Designing a minibinder against a DUF262 domain-containing protein

The target was a DUF262 domain-containing protein from Gammaproteobacteria.

Target sequence: MLLEPLNPDIRSVLAQLEDEIDLDPEFQRGDVWNVKKQQLLIDTIMRNWKIPPIFLILNENTFQKEVLDGHQRLRAIQSFYYDKIKFNGELEPFDSELRKLNGMTFSQLPKEFQLRFLRFSLTFYEIRDYNESEPFELFYRLNQNAQLTSAERRNTFLDDQGVRQKS

Starting binder sequence: NDELAQTLFNYARRTLRRFLRSVKNGRFSKKKLEELEKAVRLFFEKFGEDYEKYEEYFDELRDLMDRIYAEIAQ

In silico complex, binder last:
């Protein structure tokens, strides 16, 4: 199994969703995000924070990239780009710049904010050359290993803030 | 862990459905069947302590496996 890391911007991903990425390769069972949860993701993007990686599987028969994890995140991005949802500028923590965008669709945004959205870098992992159990085991382990390192990350975070620890 | 179980369930279900279609079209791989059986077993092992919470996932994966075996037996 090969796991290829990529960092495409939203503009590139939106283009790929037209003919390269199969967002719903088959009917997906699970919760559909409500508008508030979609708006929270868009707010995270507009703040230039980070969103969780999106995992794709290369289908060797169709050459399509099938979404393993990240369906609702990609749908939220599409929904905002195509004016299906409005920006929520009232989210915490307060940001006076983003507050001014409240209630706007993507098309209504000032150009600088449209470009901020489109230039946001996503984190992708593309999986290929795999047996059918390998993506399952990898994704399970990544979530377990992240849990195991939470205490270690807290210690590293405190070391990075070492001035307060020395107090 | 509902999101993790949901993601892994959707992967397993999607992959089993694709394999079932392959078998119906006369394309059978014993190696792929063994890989899929392993993925389903891993789901049951990792989420089995919460059976009541994930009962619909277990039932659907089990049904898909039964349909695959029935199709192979034809």
């Amino acid at each position: 199994m090969l796991l290829e890391p990529l960092n495409p911007d939203i503009r590139s991903v939106l283009a790929q969703l037209e003919d390269e990425i199969d967002l719903d390769p088959e009917f997906q069972r699970g919760d559909v995000w409500n508008v508030k949860k979609q708006q929270l993701l868009i707010d995270t993007i507009m703040r230039n924070w980070k969103i969780p990686p999106i995992f794709l599987i290369l289908n060797e028969n169709t050459f399509q990239k099938e979404v393993l994890d990240g369906h609702q995140r990609l749908r939220a991005i599409q929904s905002f780009y195509y004016d299906k949802i409005k920006f929520n500028g009232e989210l915490e923590p307060f940001d006076s710049e983003l507050r001014k965008l409240n209630g706007m669709t993507f098309s209504q945004l000032p150009k600088e904010f449209q470009l901020r959205f489109l230039r946001f870098s996503l984190t992708f992992y593309e999986i290929r050359d795999y047996n059918e159990s390998e993506p399952f085991e990898l994704f399970y382990r990544l979530n377990q290993n992240a849990q195991l390192t939470s205490a270690e990350r807290r210690n590293t975070f405190l070391d990075d803030q070492g001035v307060r620890q020395k107090s | 862990n509902d999101e993790l179980a949901q993601t892994l369930f959707n992967y397993a279900r999607r992959t089993l459905r694709r394999f079932l279609r392959s078998v119906k079209n006369g394309r059978f791989s014993k190696k792929k069947l063994e890989e899929l059986e392993k993925a389903v077993r891993l789901f049951f092992e990792k989420f089995g302590e919460d059976y009541e919470k994930y009962e619909e996932y277990f039932d659907e994966l089990r049904d898909l496996m039964d349909r695959i075996y029935a199709e192979i037996a034809q």

All structures and outcomes were computed rather than measured, with each effect judged by comparing predicted interfaces.

The first trial, L8Y+E56Q, was expected to hurt. Leu8, on the binder's first helix, had rested against the target's Phe136, Phe139 and Tyr140, while Glu56, on the third helix, had formed a salt bridge with target Arg29. The variant could not be placed reliably on the target, so neither change could be singled out.

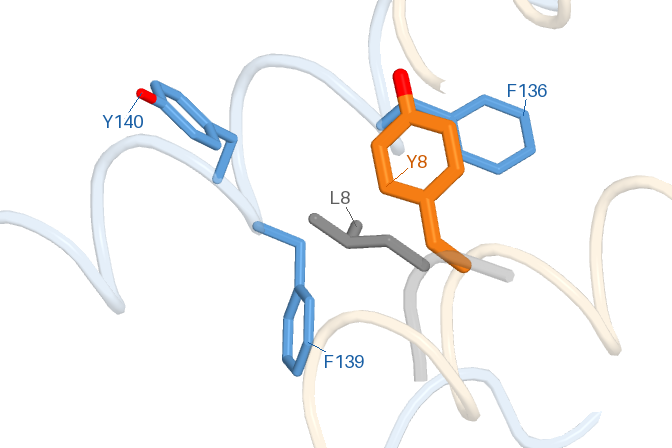
L8Y beside target Phe136, Phe139 and Tyr140, with the old side chain in gray, the new one in orange and target residues in blue. The close-ups each come from a single predicted structure, whose polar contacts are dashed; the text follows the consensus of the predictions, so the two can differ.

R13Y+R14F+T15S was also expected to hurt. Binder Arg13 and Arg14 had hydrogen-bonded to the target backbone at Phe27 and Val67, respectively. The new Tyr13 found no steady partner, Phe14 lay against target Phe27, and Ser15 only grazed target Glu132, where threonine had packed. The aromatic rings may have been poor compensation for the lost hydrogen bonds.

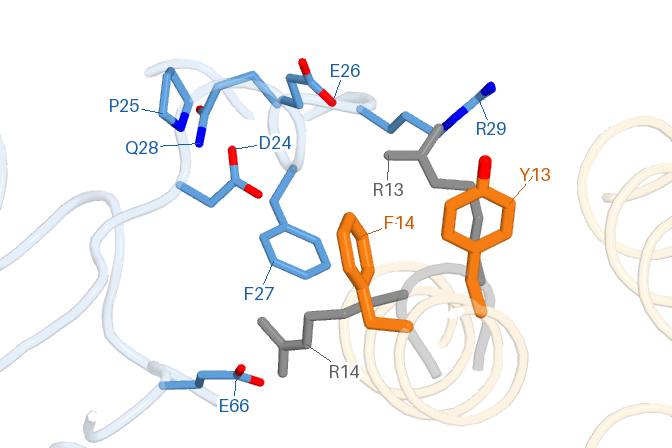
R13Y+R14F near target residues Asp24 through Arg29 and Glu66.

The third trial brought Q6E+R18G, a pair expected to hurt. Binder Glu6 hydrogen-bonded to the backbone of target Gly30 and Asp31, but gave up glutamine's contact with target Arg29. Glycine at binder position 18 removed a salt bridge to target Glu66 and may have loosened the helix. Other contacts along the target's Phe27 to Arg29 stretch also disappeared.

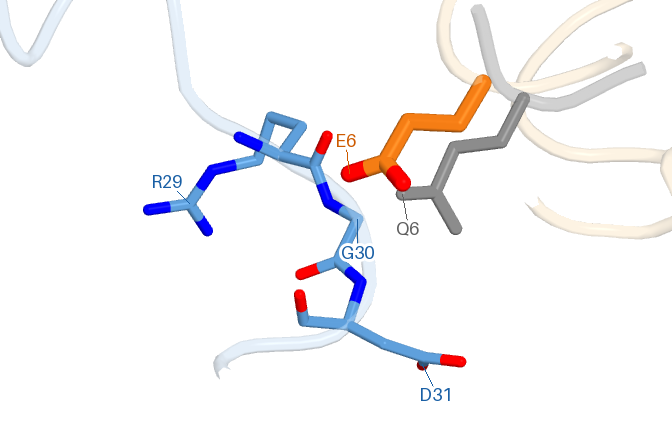
Q6E beside target Arg29, Gly30 and Asp31.

E3P+N10M+R17H was expected to make little difference, so the starting design remained the parent sequence, the one on which changes were made. Binder Pro3 had no steady contact, Met10 touched target Arg29 without asparagine's hydrogen bond, and His17 met target Phe27 instead of Glu26. Binder Glu56 also lost its salt bridge to target Arg29, suggesting that polar contacts there were dispensable.

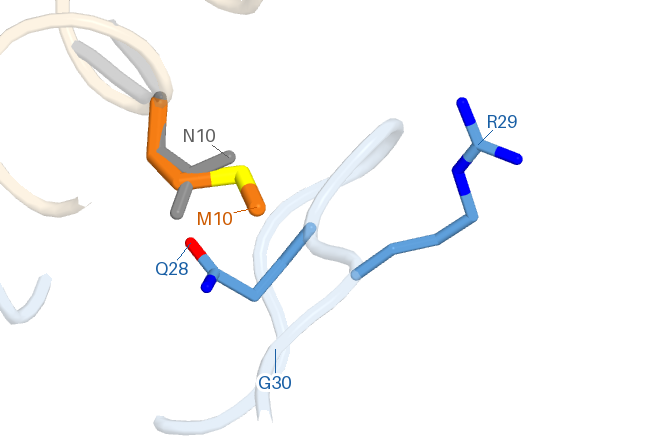
N10M near target Gln28, Arg29 and Gly30, with the old binder laid onto the new pose.

Next came Q6R+R14H, which was expected to hurt. Binder Gln6 had touched target Arg29 and Gly30, and binder Arg14 had lain along target Pro25 and Glu26 while bonding to the Val67 backbone. Histidine is shorter than arginine and mostly uncharged, a possible handicap here, but the modelled complex was too uncertain to show the cause.

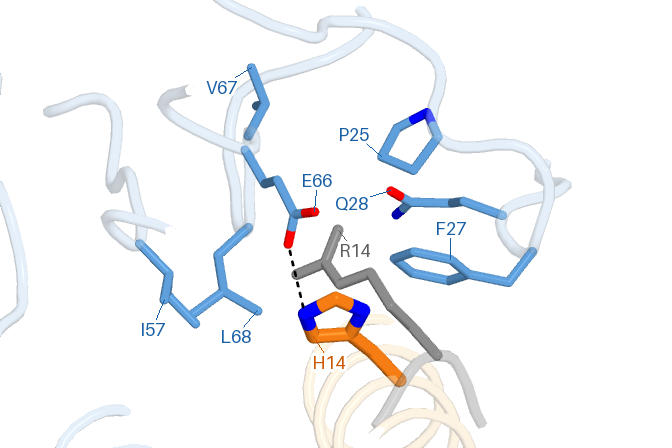
R14H among target Pro25, Phe27, Glu66 and Val67.

L8V+R14E+T15N was expected to hurt badly. No dependable arrangement of the two chains emerged. The changes shortened the leucine facing the target's aromatic rings, replaced the threonine beside target Glu132, and put a negative charge near target Glu26 and Glu66. Repulsion was a plausible contributor.

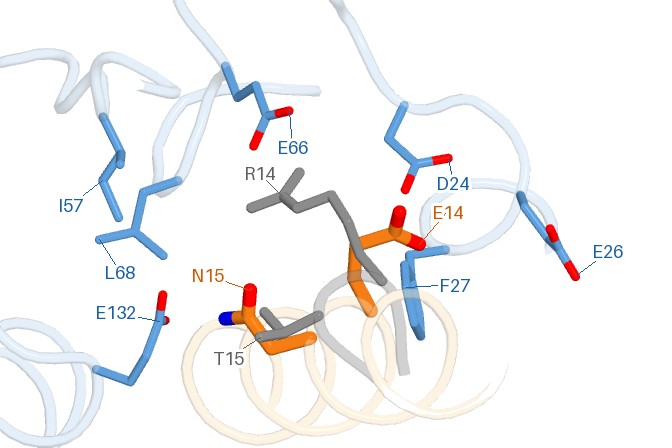
R14E+T15N near target Asp24, Glu26, Glu66 and Glu132.

In the seventh trial, E35Q+L36V+K46Y was expected to help, and it became the parent sequence. On the binder's second helix, Gln35 kept the contacts with target Asn131 and Glu132, including a backbone hydrogen bond, and Val36 still touched that glutamate. Binder Tyr46 gave up lysine's salt bridge to target Glu137 but stayed against Phe136 and Tyr140. Removing a negative charge beside a glutamate may have helped, as may adding a ring among rings.

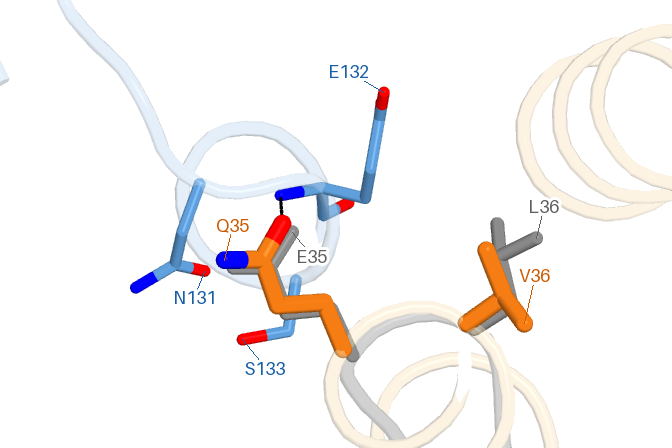
E35Q+L36V beside target Asn131, Glu132 and Ser133.

On that parent sequence, L8M+Q35H+F43K was expected to hurt greatly. Binder Leu8 and Phe43 had both leaned on target Phe136, and binder Gln35 had bonded to the target's Glu132 backbone. The new contacts could not be trusted, though bringing a charged lysine into a hydrophobic patch was probably costly.

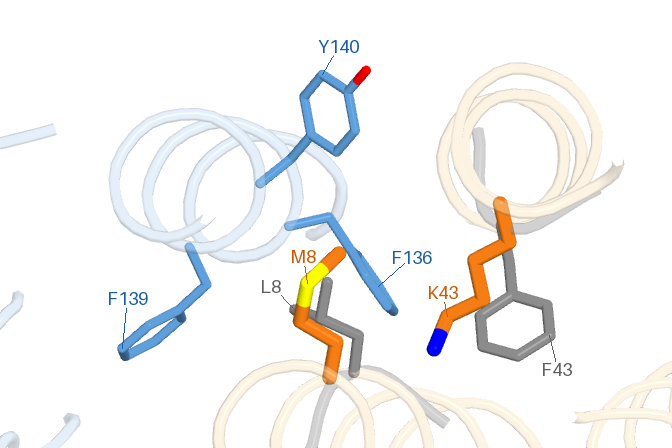
L8M+F43K near target Phe136, Phe139 and Tyr140.

The ninth trial, L8F+Y46W, was expected to hurt. Both larger side chains kept their aromatic partners on the target. Elsewhere, binder Ala12 and Ala39 gained contact with target Phe136, while binder Leu4, Gln6 and Tyr11 lost packing against target Tyr140, Arg29 and Glu132, respectively. The extra bulk may have changed how the helices sat.

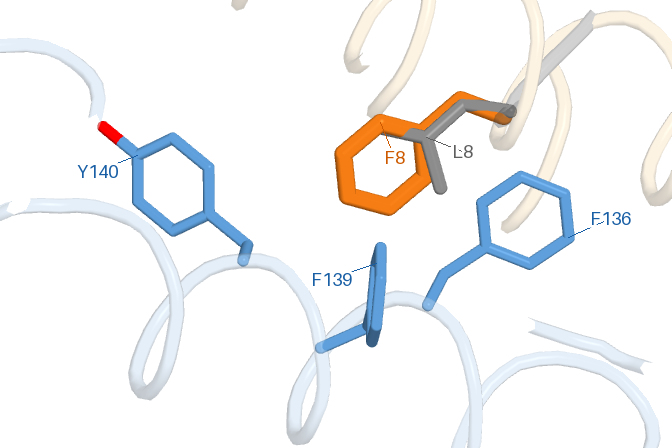
L8F beside target Phe136, Phe139 and Tyr140.

A5I+Q6R was expected to help, and both changes were carried forward. Binder Ile5 made no steady target contact, whereas Arg6 formed a salt bridge with target Asp31. Binder Arg14 moved from target Pro25 to Glu66, and binder Tyr46 gained packing against target Glu137. The new charge pair seemed the likeliest explanation, though it was not isolated. In hindsight, R14H became the stronger suspect in the fifth trial.

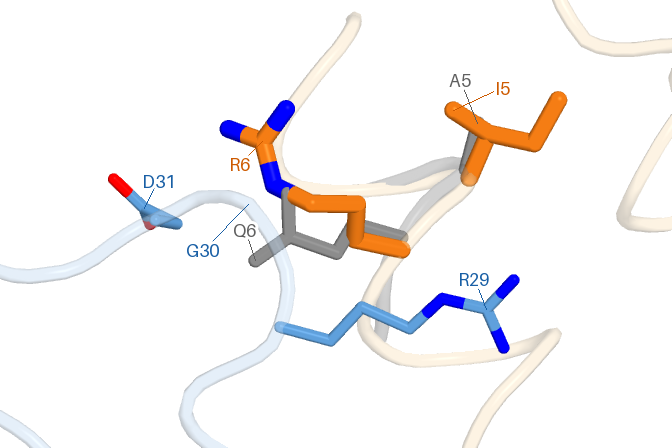
A5I+Q6R near target Arg29, Gly30 and Asp31.

Then came L8I+R13K, expected to hurt. Binder Ile8 touched the same target rings as leucine, and Lys13 settled against target Phe27. Despite some gains elsewhere, binder Leu4 lost target Tyr140 and binder Arg14 lost its packing against target Glu66. Isoleucine branches closer to the backbone and may have fitted less well, but the contacts gave no clear answer.

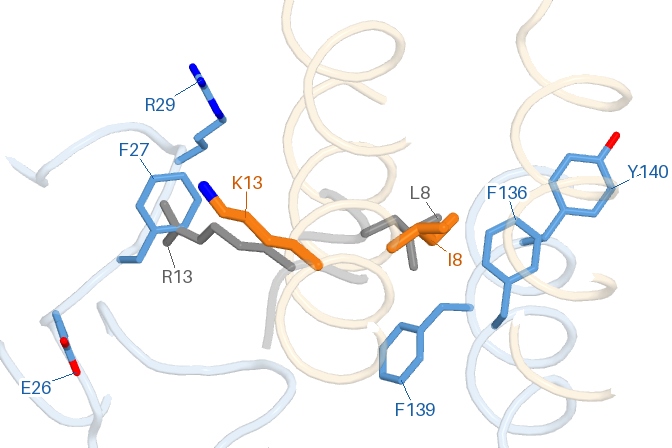
L8I+R13K near target Phe27, Arg29, Phe136, Phe139 and Tyr140.

For T7S+Q35H, the expectation was again that it would hurt. Binder Thr7 had packed against target Leu68 and Phe139; serine, lacking the methyl group, hydrogen-bonded to target Asp69 instead. Binder His35 stayed beside target Asn131 and Glu132 but lost the backbone bond, and binder Tyr46 let go of target Glu137. New contacts from binder Lys38 and Leu42 to that glutamate apparently did not compensate.

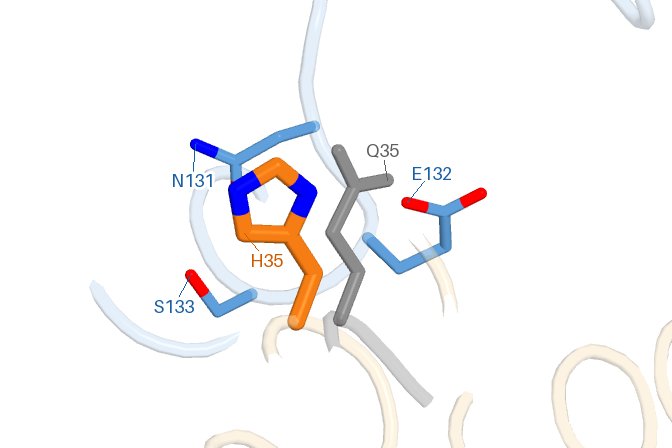
Q35H beside target Asn131, Glu132 and Ser133.

L4F+Y11K+T15D was expected to hurt severely. Binder Leu4 had touched target Phe139, Tyr140 and Asn143, while binder Tyr11 had nestled among target Ile57, Leu68, Pro135 and Phe136 and bonded to the Glu132 backbone. The variant had no reliable placement. Losing that ring and setting an aspartate beside target Glu132 were both plausible causes.

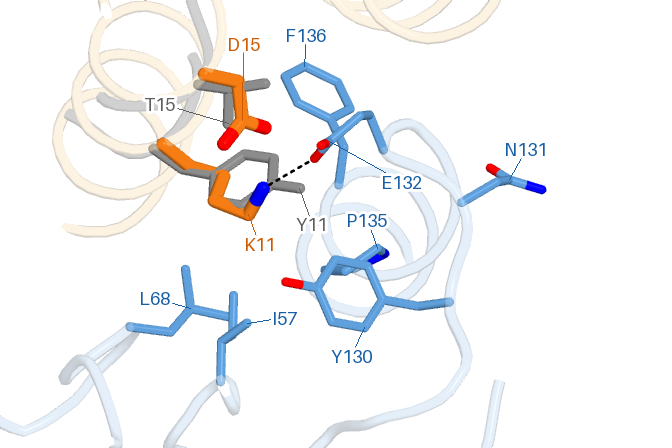
Y11K+T15D among target Ile57, Leu68, Glu132, Pro135 and Phe136.

The fourteenth trial, R6K+F47I, was expected to hurt a great deal. Binder Lys6 preserved the salt bridge to target Asp31, but Ile47 lost phenylalanine's contact with target Tyr140. The binder shifted, its Leu4 and Leu8 also leaving that tyrosine and its Thr7 leaving target Phe139. Binder Phe47 may therefore have braced this end of the interface.

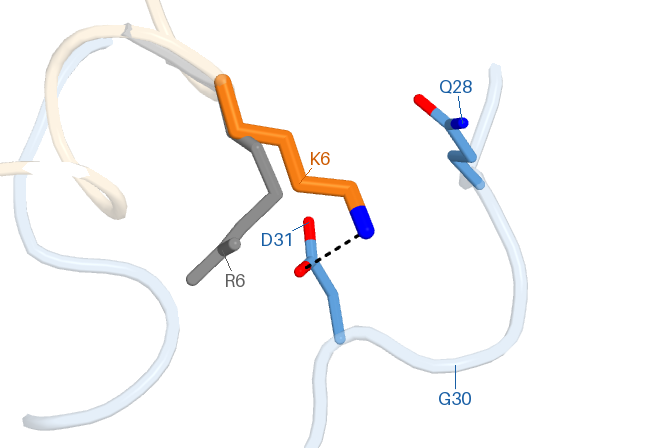
R6K near target Gln28, Gly30 and Asp31, with the old binder laid onto the new pose.

R6K+T15H was expected to hurt. Binder Lys6 again paired with target Asp31, though without arginine's packing, and His15 added a hydrogen bond to target Glu132. Binder Ala39 lost touch with target Ser133. These contacts did not clearly explain the result, but the smaller setback hinted that F47I had contributed much of the previous one.

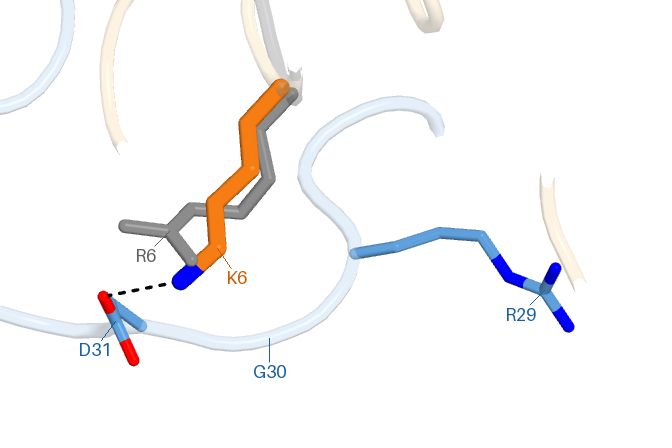
R6K beside target Arg29, Gly30 and Asp31.

The pair N1S+A39L was expected to help and joined the parent sequence. Ser1, at the binder's tip, only brushed target Gln147. Binder Ala39 had touched target Ser133, whereas the longer leucine reached target Phe136. Fuller hydrophobic cover of that ring was the likelier benefit, although the changes were not tried separately.

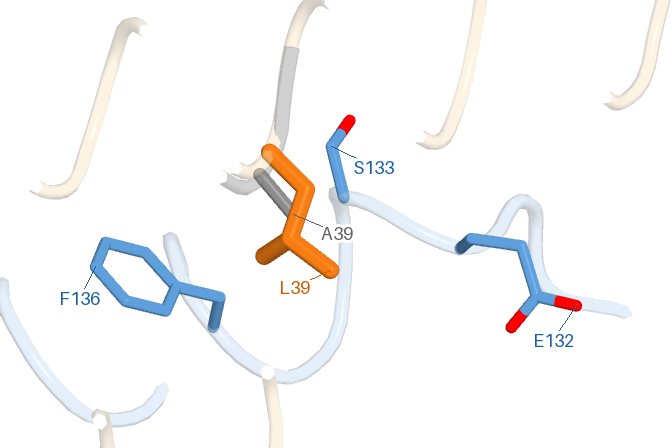
A39L near target Glu132, Ser133 and Phe136.

L8G+R17K was expected to hurt. Binder Gly8 barely reached target Phe136 and Phe139 and no longer met Tyr140, while binder Thr7 lost target Leu68. Binder Lys17 gained a salt bridge to target Glu26, apparently too little to offset the missing leucine and glycine's tendency to weaken helices.

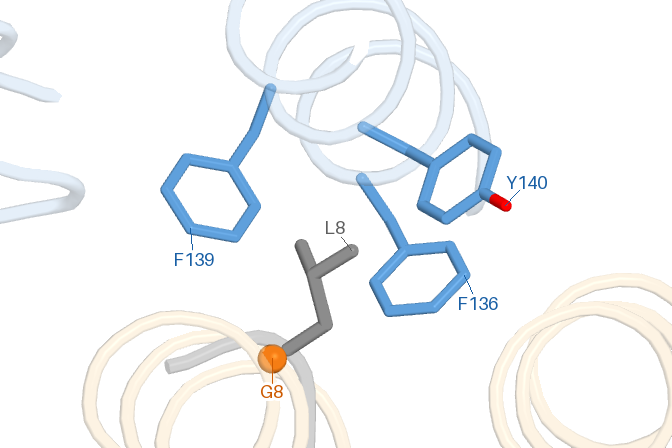
L8G beside target Phe136, Phe139 and Tyr140.

The best design came from the sixteenth trial and carried N1S+A5I+Q6R+E35Q+L36V+A39L+K46Y. Together these changes were expected to help greatly relative to the start, and the interface was predicted with confidence.

Final binder sequence: SDELIRTLFNYARRTLRRFLRSVKNGRFSKKKLEQVEKLVRLFFEYFGEDYEKYEEYFDELRDLMDRIYAEIAQ

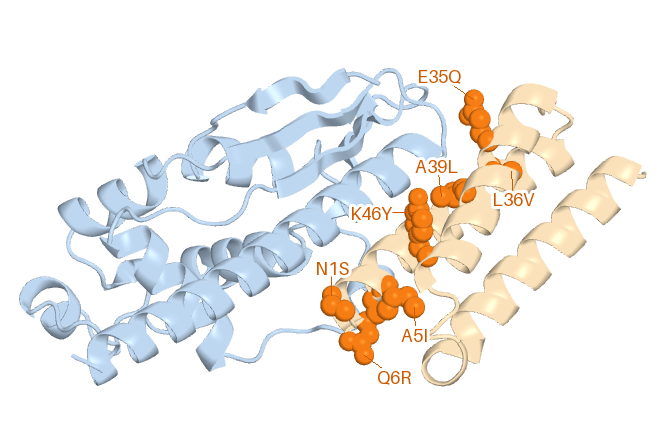
The final complex, with the target in pale blue, the binder in pale orange and side chains that differ from the start as orange spheres.

Overall, the predictions favored a fitted hydrophobic surface over target Phe136, Phe139 and Tyr140, supplied by binder Leu4, Thr7, Leu8 and Tyr11 on the first helix and Leu39, Leu42, Phe43, Tyr46 and Phe47 on the second. Around it, they favored positive binder side chains facing target acids: Arg6 with Asp31, Arg14 with Asp22, Asp24 and Glu66, Arg18 with Glu66, and Lys32 with Glu132. Neutral Thr15, Gln35 and Val36 on the binder also suited target Glu132, whose backbone hydrogen-bonded with binder Tyr11 and Gln35.

The predictions disfavored designs that put lysine in place of binder Tyr11 or Phe43, removed the ring at position 47, or placed histidine at 35 or glycine in the first helix. Every replacement of binder Leu8, Arg14 or Thr15 also came in a trial expected to hurt. Those changes always had companions, so the evidence for keeping these three residues lay in the repeated pattern.